Q: How does a binder cover exposed hydrophobic side chains ringed by acidic ones? That is the problem posed by this site on a TusE/DsrC/DsvC family sulfur relay protein from Alphaproteobacteria.

The target is: MTAVALKREEPTLLDDDGLITDFSFWTEELARELAREEGIGDLGETHWAVIRALRNEYERMAAISSMRNVCHQAGIDRRAINDLFGYCLVAWRVAGLPNPGEEAKSYLSGM

The starting minibinder is: SPEEERVVRLLKALLEAARIQYKSMKARGVSKEKIQKVIDKFMEVFENMAKEVPDSEEVKRLYKALKELQEKVKQ

Folding the sequences together gives this model.
């Protein structure tokens, strides 16, 4: 056995940062649970529109060069994100987008 | 406990996700081999998380449902 074989990822739904580990593990029920944890409350029609837009843009990009721009590329007004979710990383989490790495995560936390 | 209840809710969501992915892959004509690999990944995650609630009757029921889905793929 090599050291590489001993460094497997811990298989879980959410990582230590609370972000989904696989894009396909997401459901609307998970989104509701995460929204509750974030203190957003019930997800209304406008929340779902943002969630769908974020997920669609992520799929379109196919994990392309800059994941931190997904909110902007989806054409979603940053003020709307702030009103609905607080900031972009919260919307990212609730929409079930995978951990984008520390640089992107820091950027999304600033938004 | 509240933490155990949270894990149970997450496992319910995971089973739902597995069913959605299965239906989507079947509708798109994805090969049985690839469908099996995807569903096996759901089961691996499920089993690891279920360790946090080893005596939950709800989790045992969810496990059975996911196992049935896993076996359905093999047919």
């Amino acid at each position: 056995m090599t050291a590489v074989a001993l460094k497997r990822e811990e298989p879980t739904l959410l990582d230590d940062d609370g972000l989904i580990t696989d894009f396909s593990f997401w459901t609307e029920e998970l989104a509701r649970e995460l929204a509750r944890e974030e203190g957003i409350g019930d997800l209304g029609e406008t929340h779902w529109a943002v969630i769908r837009a974020l997920r669609n843009e992520y799929e379109r990009m196919a994990a392309i060069s800059s994941m931190r721009n997904v909110c902007h590329q989806a054409g979603i007004d940053r003020r709307a994100i702030n009103d609905l979710f607080g900031y972009c990383l919260v919307a990212w989490r609730v929409a079930g987008l995978p951990n984008p790495g520390e640089e992107a995560k820091s950027y999304l936390s600033g938004m | 406990s509240p933490e155990e209840e949270r894990v149970v809710r997450l496992l319910k969501a995971l089973l739902e996700a597995a069913r959605i992915q299965y239906k989507s892959m079947k509708a798109r004509g994805v090969s049985k081999e690839k469908i099996q690999k995807v569903i096996d990944k759901f089961m691996e995650v499920f089993e690891n998380m279920a360790k946090e609630v080893p005596d939950s009757e709800e989790v045992k029921r969810l496990y059975k449902a996911l196992k049935e889905l896993q076996e359905k793929v093999k047919q």

A: The binder lays two helices across target Pro11, Leu13 and Phe25, with basic residues meeting the acidic rim. All structures and binding effects here come from computation, not experiment. Each mutant is compared with the parent, the best design so far.

Q: What does Ala17Tyr + Phe42Met do? Both original residues touch target Phe25, from the first and second helix respectively.

A: The mutant is a far poorer predicted binder, with no reliable pose. Tyrosine may crowd the space that alanine fills, but either edit could be responsible.

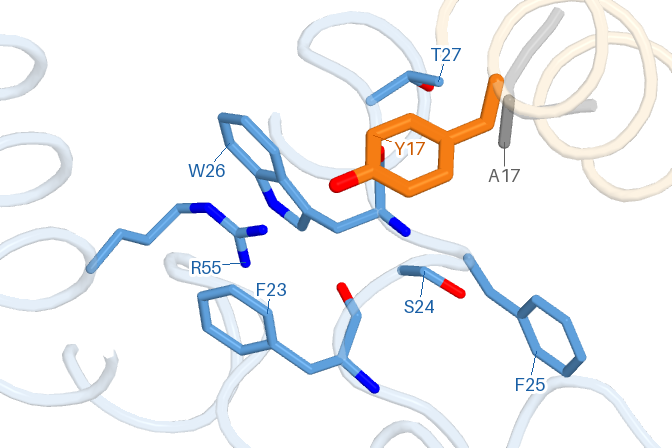
Ala17Tyr overlaid on the parent's pose near target Phe25, with the old side chain gray, the new orange and target residues blue. Each close-up shows one of several predicted models, with close polar atoms joined by dashes; the text goes by what most predictions agree on, which may be fewer bonds.

Q: And Leu10Ala + Phe42Tyr? Binder Leu10 rests against target Leu13 and Leu14.

A: It underperforms badly in silico and cannot be placed with confidence. Lost hydrophobic bulk or the added hydroxyl could be the cause.

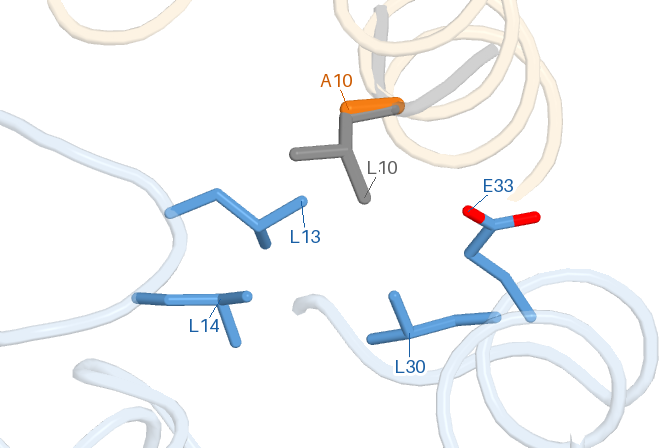
Leu10Ala overlaid on the parent's pose near target Leu13, Leu14 and Leu30.

Q: What about Glu16Gln + Lys41Arg? Binder Glu16 touches target Thr27, while Lys41 pairs with target Asp22 and lies against Phe25.

A: It is expected to reduce affinity greatly. Both new residues keep those partners, so the contacts leave the loss unexplained.

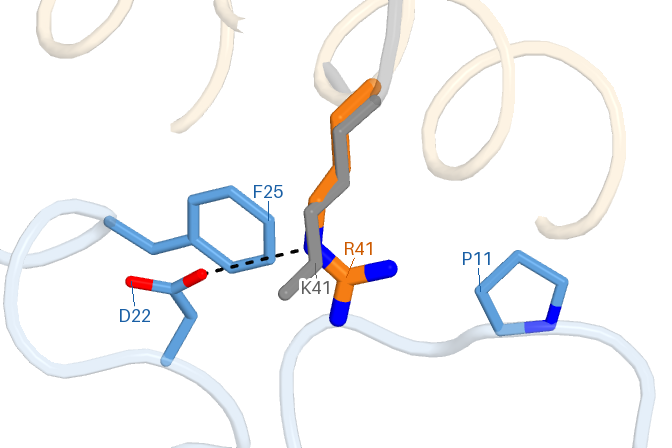
Lys41Arg with target Pro11, Asp22 and Phe25.

Q: How does Leu14Phe + Glu44Tyr fare, where the old residues meet target Phe25 and Pro11 respectively?

A: It ties by the score, so the parent stays. Both rings keep those contacts and Phe14 also reaches target Leu13, but gains and losses at neighboring residues may cancel out.

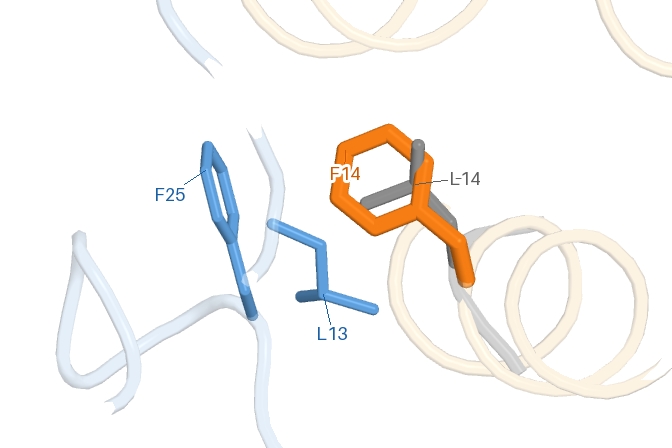
Leu14Phe with target Leu13 and Phe25.

Q: And Glu44Asp + Met49Phe? Binder Met49, on the second helix, nestles against the target loop at Thr12 and Leu13.

A: This is far inferior by the score, and its placement is uncertain. A rigid ring may fit worse than flexible methionine, though the shortened acid could also matter.

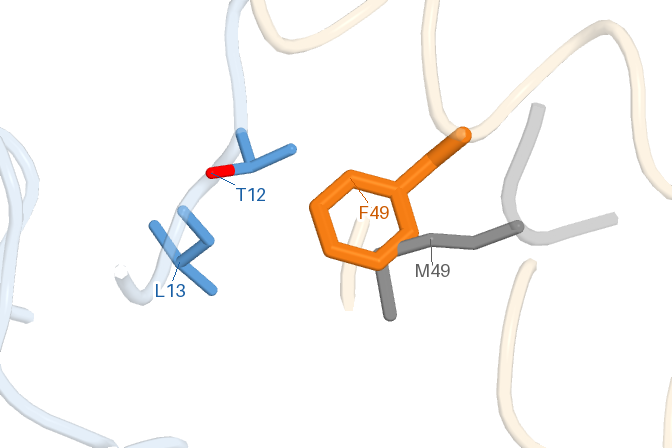
Met49Phe with target Thr12 and Leu13.

Q: What does Gln21Asn do? That first-helix glutamine leans on target Ser24.

A: It is expected to enhance affinity, and this mutant becomes the parent. Asn21 hydrogen-bonds to the backbone of target Ser24, probably because the shorter side chain positions its amide well. Binder Lys51 also gains a salt bridge to target Glu10.

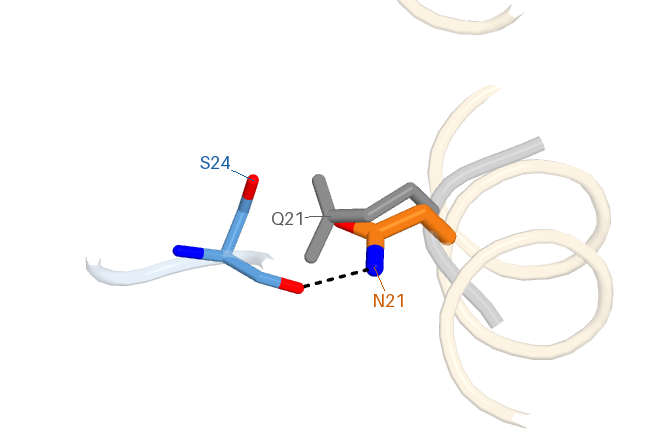
Gln21Asn with target Ser24.

Q: What of Met49Val + Glu52Asp? Met49 covers the target loop, while binder Glu52 has no lasting partner.

A: The pair underperforms by a wide margin in silico. Val49 keeps target Thr12 but loses Leu13, suggesting that valine is too short. Asp52 remains unengaged.

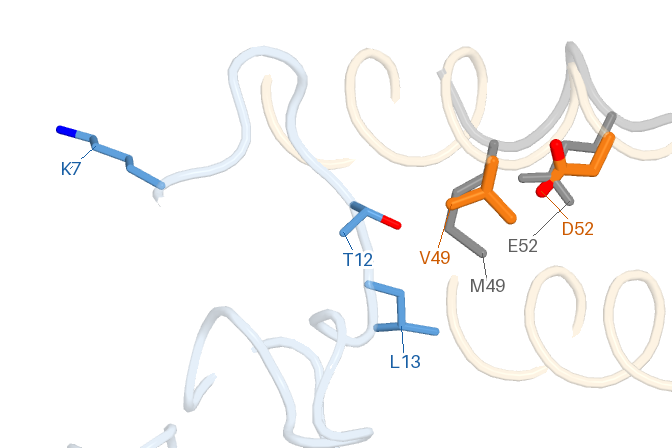
Met49Val + Glu52Asp with target Lys7, Thr12 and Leu13.

Q: And Phe42Tyr + Glu44Val, at the contacts with target Phe25 and Pro11?

A: It is a poorer predicted binder. Tyr42 stays on target Phe25 and hydrogen-bonds to the Ser24 backbone, while binder Asn21 loses its bond there, so they may compete. Val44 only grazes target Pro11.

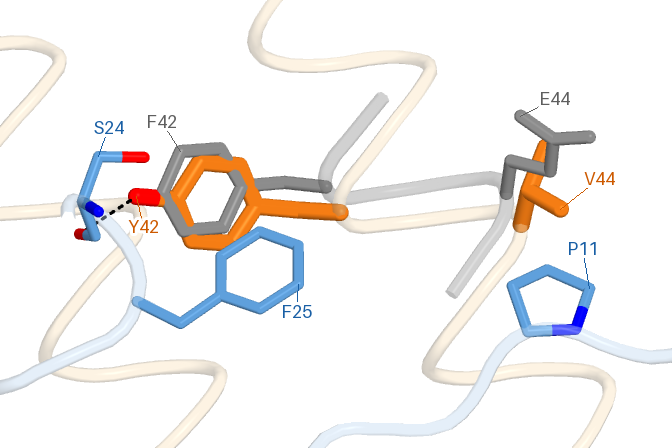
Phe42Tyr + Glu44Val with target Pro11, Ser24 and Phe25.

Q: How about Glu5Ala + Ala13Ser on the first helix? Glu5 makes no stable contact, and Ala13 touches target Leu30.

A: This mutant outperforms the parent in silico, and both edits carry forward. Ser13 hydrogen-bonds to target Thr27, though the binder's Lys51 salt bridge disappears. Ala5 stays unengaged, but removing a negative charge may suit this acidic site, so either edit could be helping.

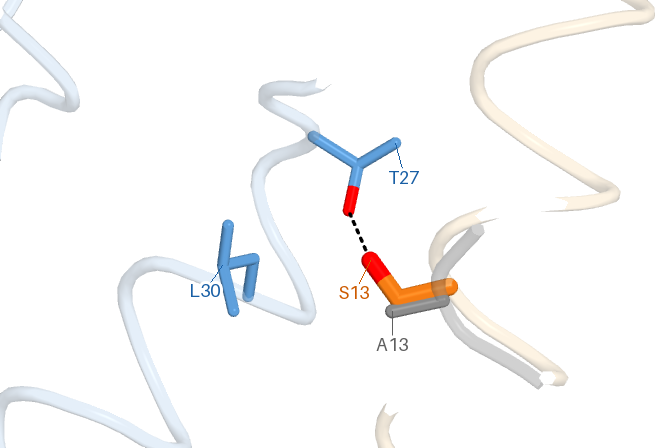
Ala13Ser with target Thr27 and Leu30.

Q: What follows from Lys12His + Met49Tyr? Unlike Met49, binder Lys12 has no regular target partner.

A: Predicted affinity falls sharply. His12 hydrogen-bonds to target Glu29, and Tyr49 keeps the loop packing while bonding to the backbone of target Leu13 and Leu14. Binder Asn48 stops packing against target Pro11, hinting that the larger ring disturbs the fit.

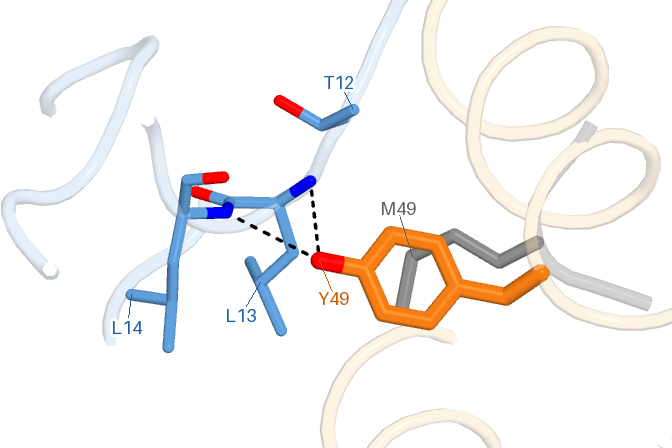
Met49Tyr with target Thr12, Leu13 and Leu14.

Q: And Ser24Lys + Met49Tyr? The binder's own Ser24 has no persistent target contact.

A: It is much inferior by the score. Lys24 finds no partner, and Tyr49 lies on the loop, bonding to the backbone of target Leu13. Binder Arg6 loses its salt bridge to target Glu37, perhaps because the binder shifts.

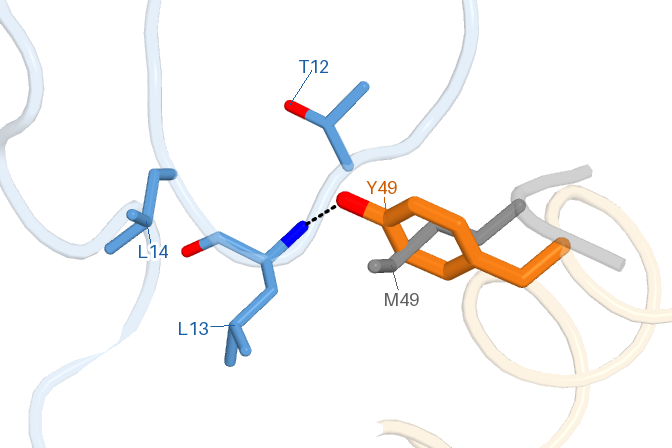
Met49Tyr beside target Thr12, Leu13 and Leu14.

Q: What about Asn21Ser + Phe42Asn, replacing the residues that bond to target Ser24 and cover Phe25?

A: A large reduction in affinity is expected. Ser21 hardly reaches target Ser24, and the hydrogen bond is gone. Asn42 still meets target Phe25, but a small amide probably covers it less well than a ring does.

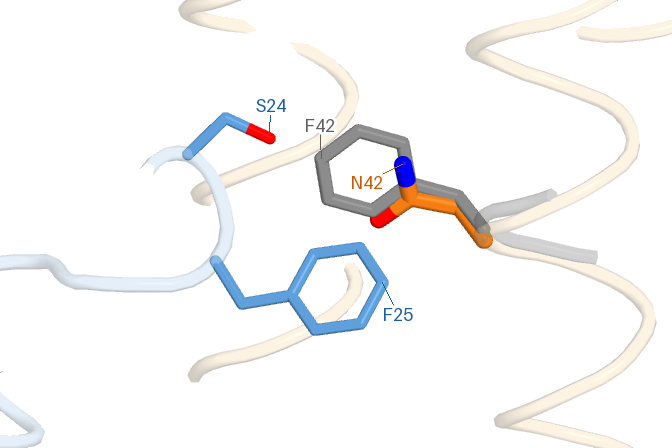
Phe42Asn with target Ser24 and Phe25.

Q: And Leu10Met + Ser13Ala? In this parent, Leu10 touches target Leu13 and Ser13 bonds to target Thr27.

A: The mutant underperforms in silico. Met10 adds contact with target Leu30, while Ala13 only brushes Thr27 and Leu30. That supports a useful role for the serine hydroxyl without isolating it.

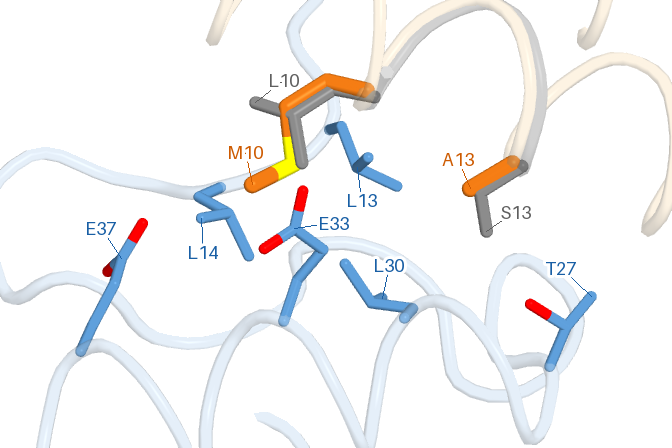
Leu10Met + Ser13Ala with target Leu13, Thr27 and Leu30.

Q: What does Met49Tyr do alone, at the contact with target Thr12 and Leu13?

A: It gives a far poorer predicted binder, with no trustworthy pose. This edit is enough to do the damage, plausibly because the ring fits the loop badly.

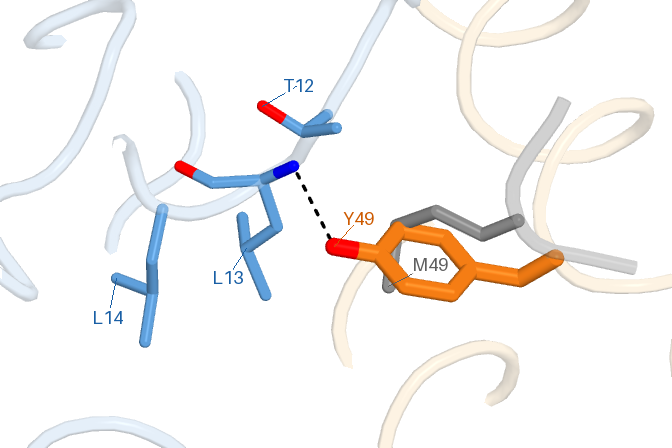
Met49Tyr near target Thr12, Leu13 and Leu14.

Q: And Leu14Trp, where the binder's leucine sits against target Phe25?

A: It is expected to reduce affinity severely, and no dependable pose emerges. Phenylalanine is tolerated here in a paired mutant, so tryptophan may exceed the available room.

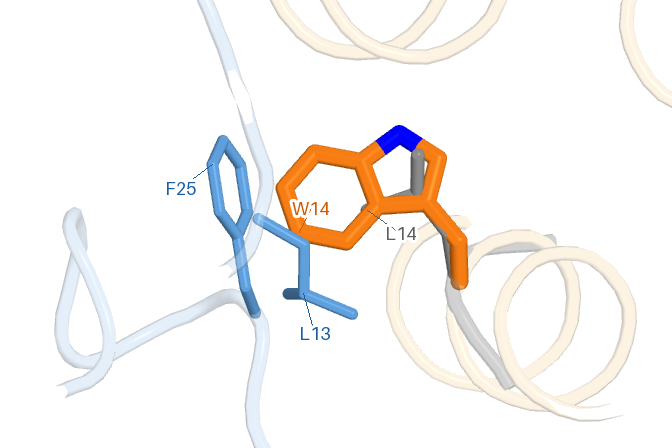
Leu14Trp overlaid on the parent's pose near target Leu13 and Phe25.

Q: How does Lys12His fare alone, replacing that unengaged lysine?

A: Predicted binding is essentially unchanged, and the parent stays. His12 touches and hydrogen-bonds to target Glu29, perhaps only replacing bonds to water. This points to Met49Tyr as the liability in their earlier pairing.

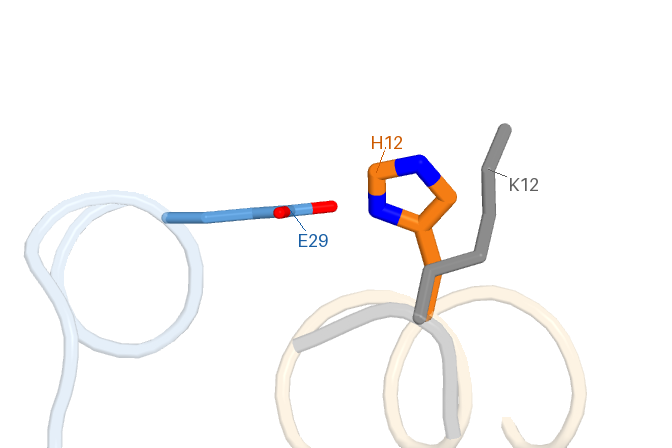
Lys12His with target Glu29.

Q: What about Asn48Asp + Met49Arg? Next to Met49, binder Asn48 touches target Pro11 and bonds to its backbone.

A: It underperforms heavily in silico, with no convincing pose. Aspartate cannot donate asparagine's hydrogen bond, and arginine brings charge to a hydrophobic contact; either could explain the result.

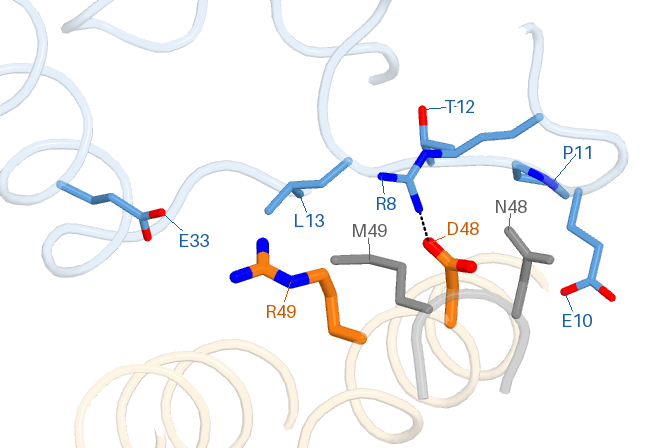
Asn48Asp + Met49Arg with target Pro11, Thr12 and Leu13.

Q: And Phe42Tyr alone, on the ring facing target Phe25?

A: By the score it is far inferior. Tyr42 keeps that contact and bonds to the target Ser24 backbone, but binder Asn48 and Met49 lose packing against target Pro11 and Thr12 respectively. Accommodating the hydroxyl seems to cost contacts elsewhere.

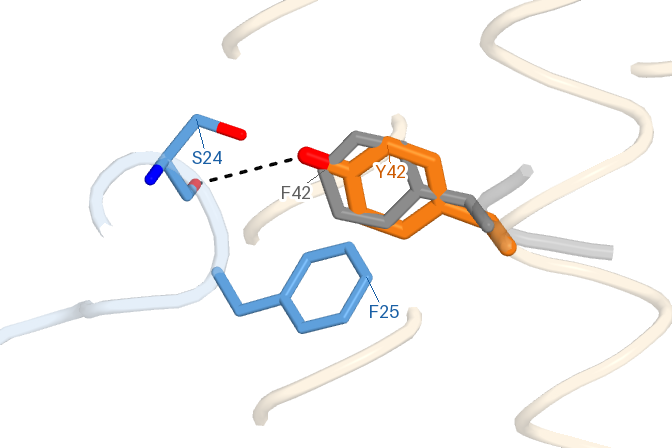
Phe42Tyr with target Ser24 and Phe25.

Q: Which design comes out best overall?

A: The one carrying Glu5Ala + Ala13Ser + Gln21Asn, a better predicted binder than the start, with a confidently modelled interface.

Its sequence is: SPEEARVVRLLKSLLEAARINYKSMKARGVSKEKIQKVIDKFMEVFENMAKEVPDSEEVKRLYKALKELQEKVKQ

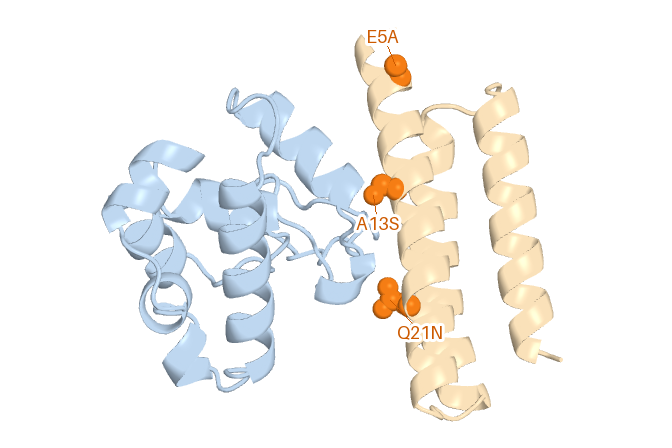
The final complex, with the target pale blue, the binder pale orange and the side chains changed from the start as orange spheres.

Q: What does this target want from a binder?

A: The predictions favor a closely fitted hydrophobic center. Binder Leu14, Ala17, Phe42 and Val45 surround target Phe25, while binder Leu10 and Met49 cover target Leu13. Phenylalanine is preferred at 42 and flexible methionine at 49: every mutant replacing either fares worse, although only tyrosine is tested alone at each.

Around that center, they favor short polar side chains, with binder Asn21 bonding to the target Ser24 backbone, Asn48 to the Pro11 backbone and, with less certain benefit, Ser13 to Thr27. Binder Arg6, Arg9 and Lys41 pair with target Glu37, Glu33 and Asp22, though no mutant isolates their contributions.

The predictions argue against tryptophan at binder position 14 and tyrosine at 42 or 49, and more generally against adding a hydrogen bond at the expense of existing packing.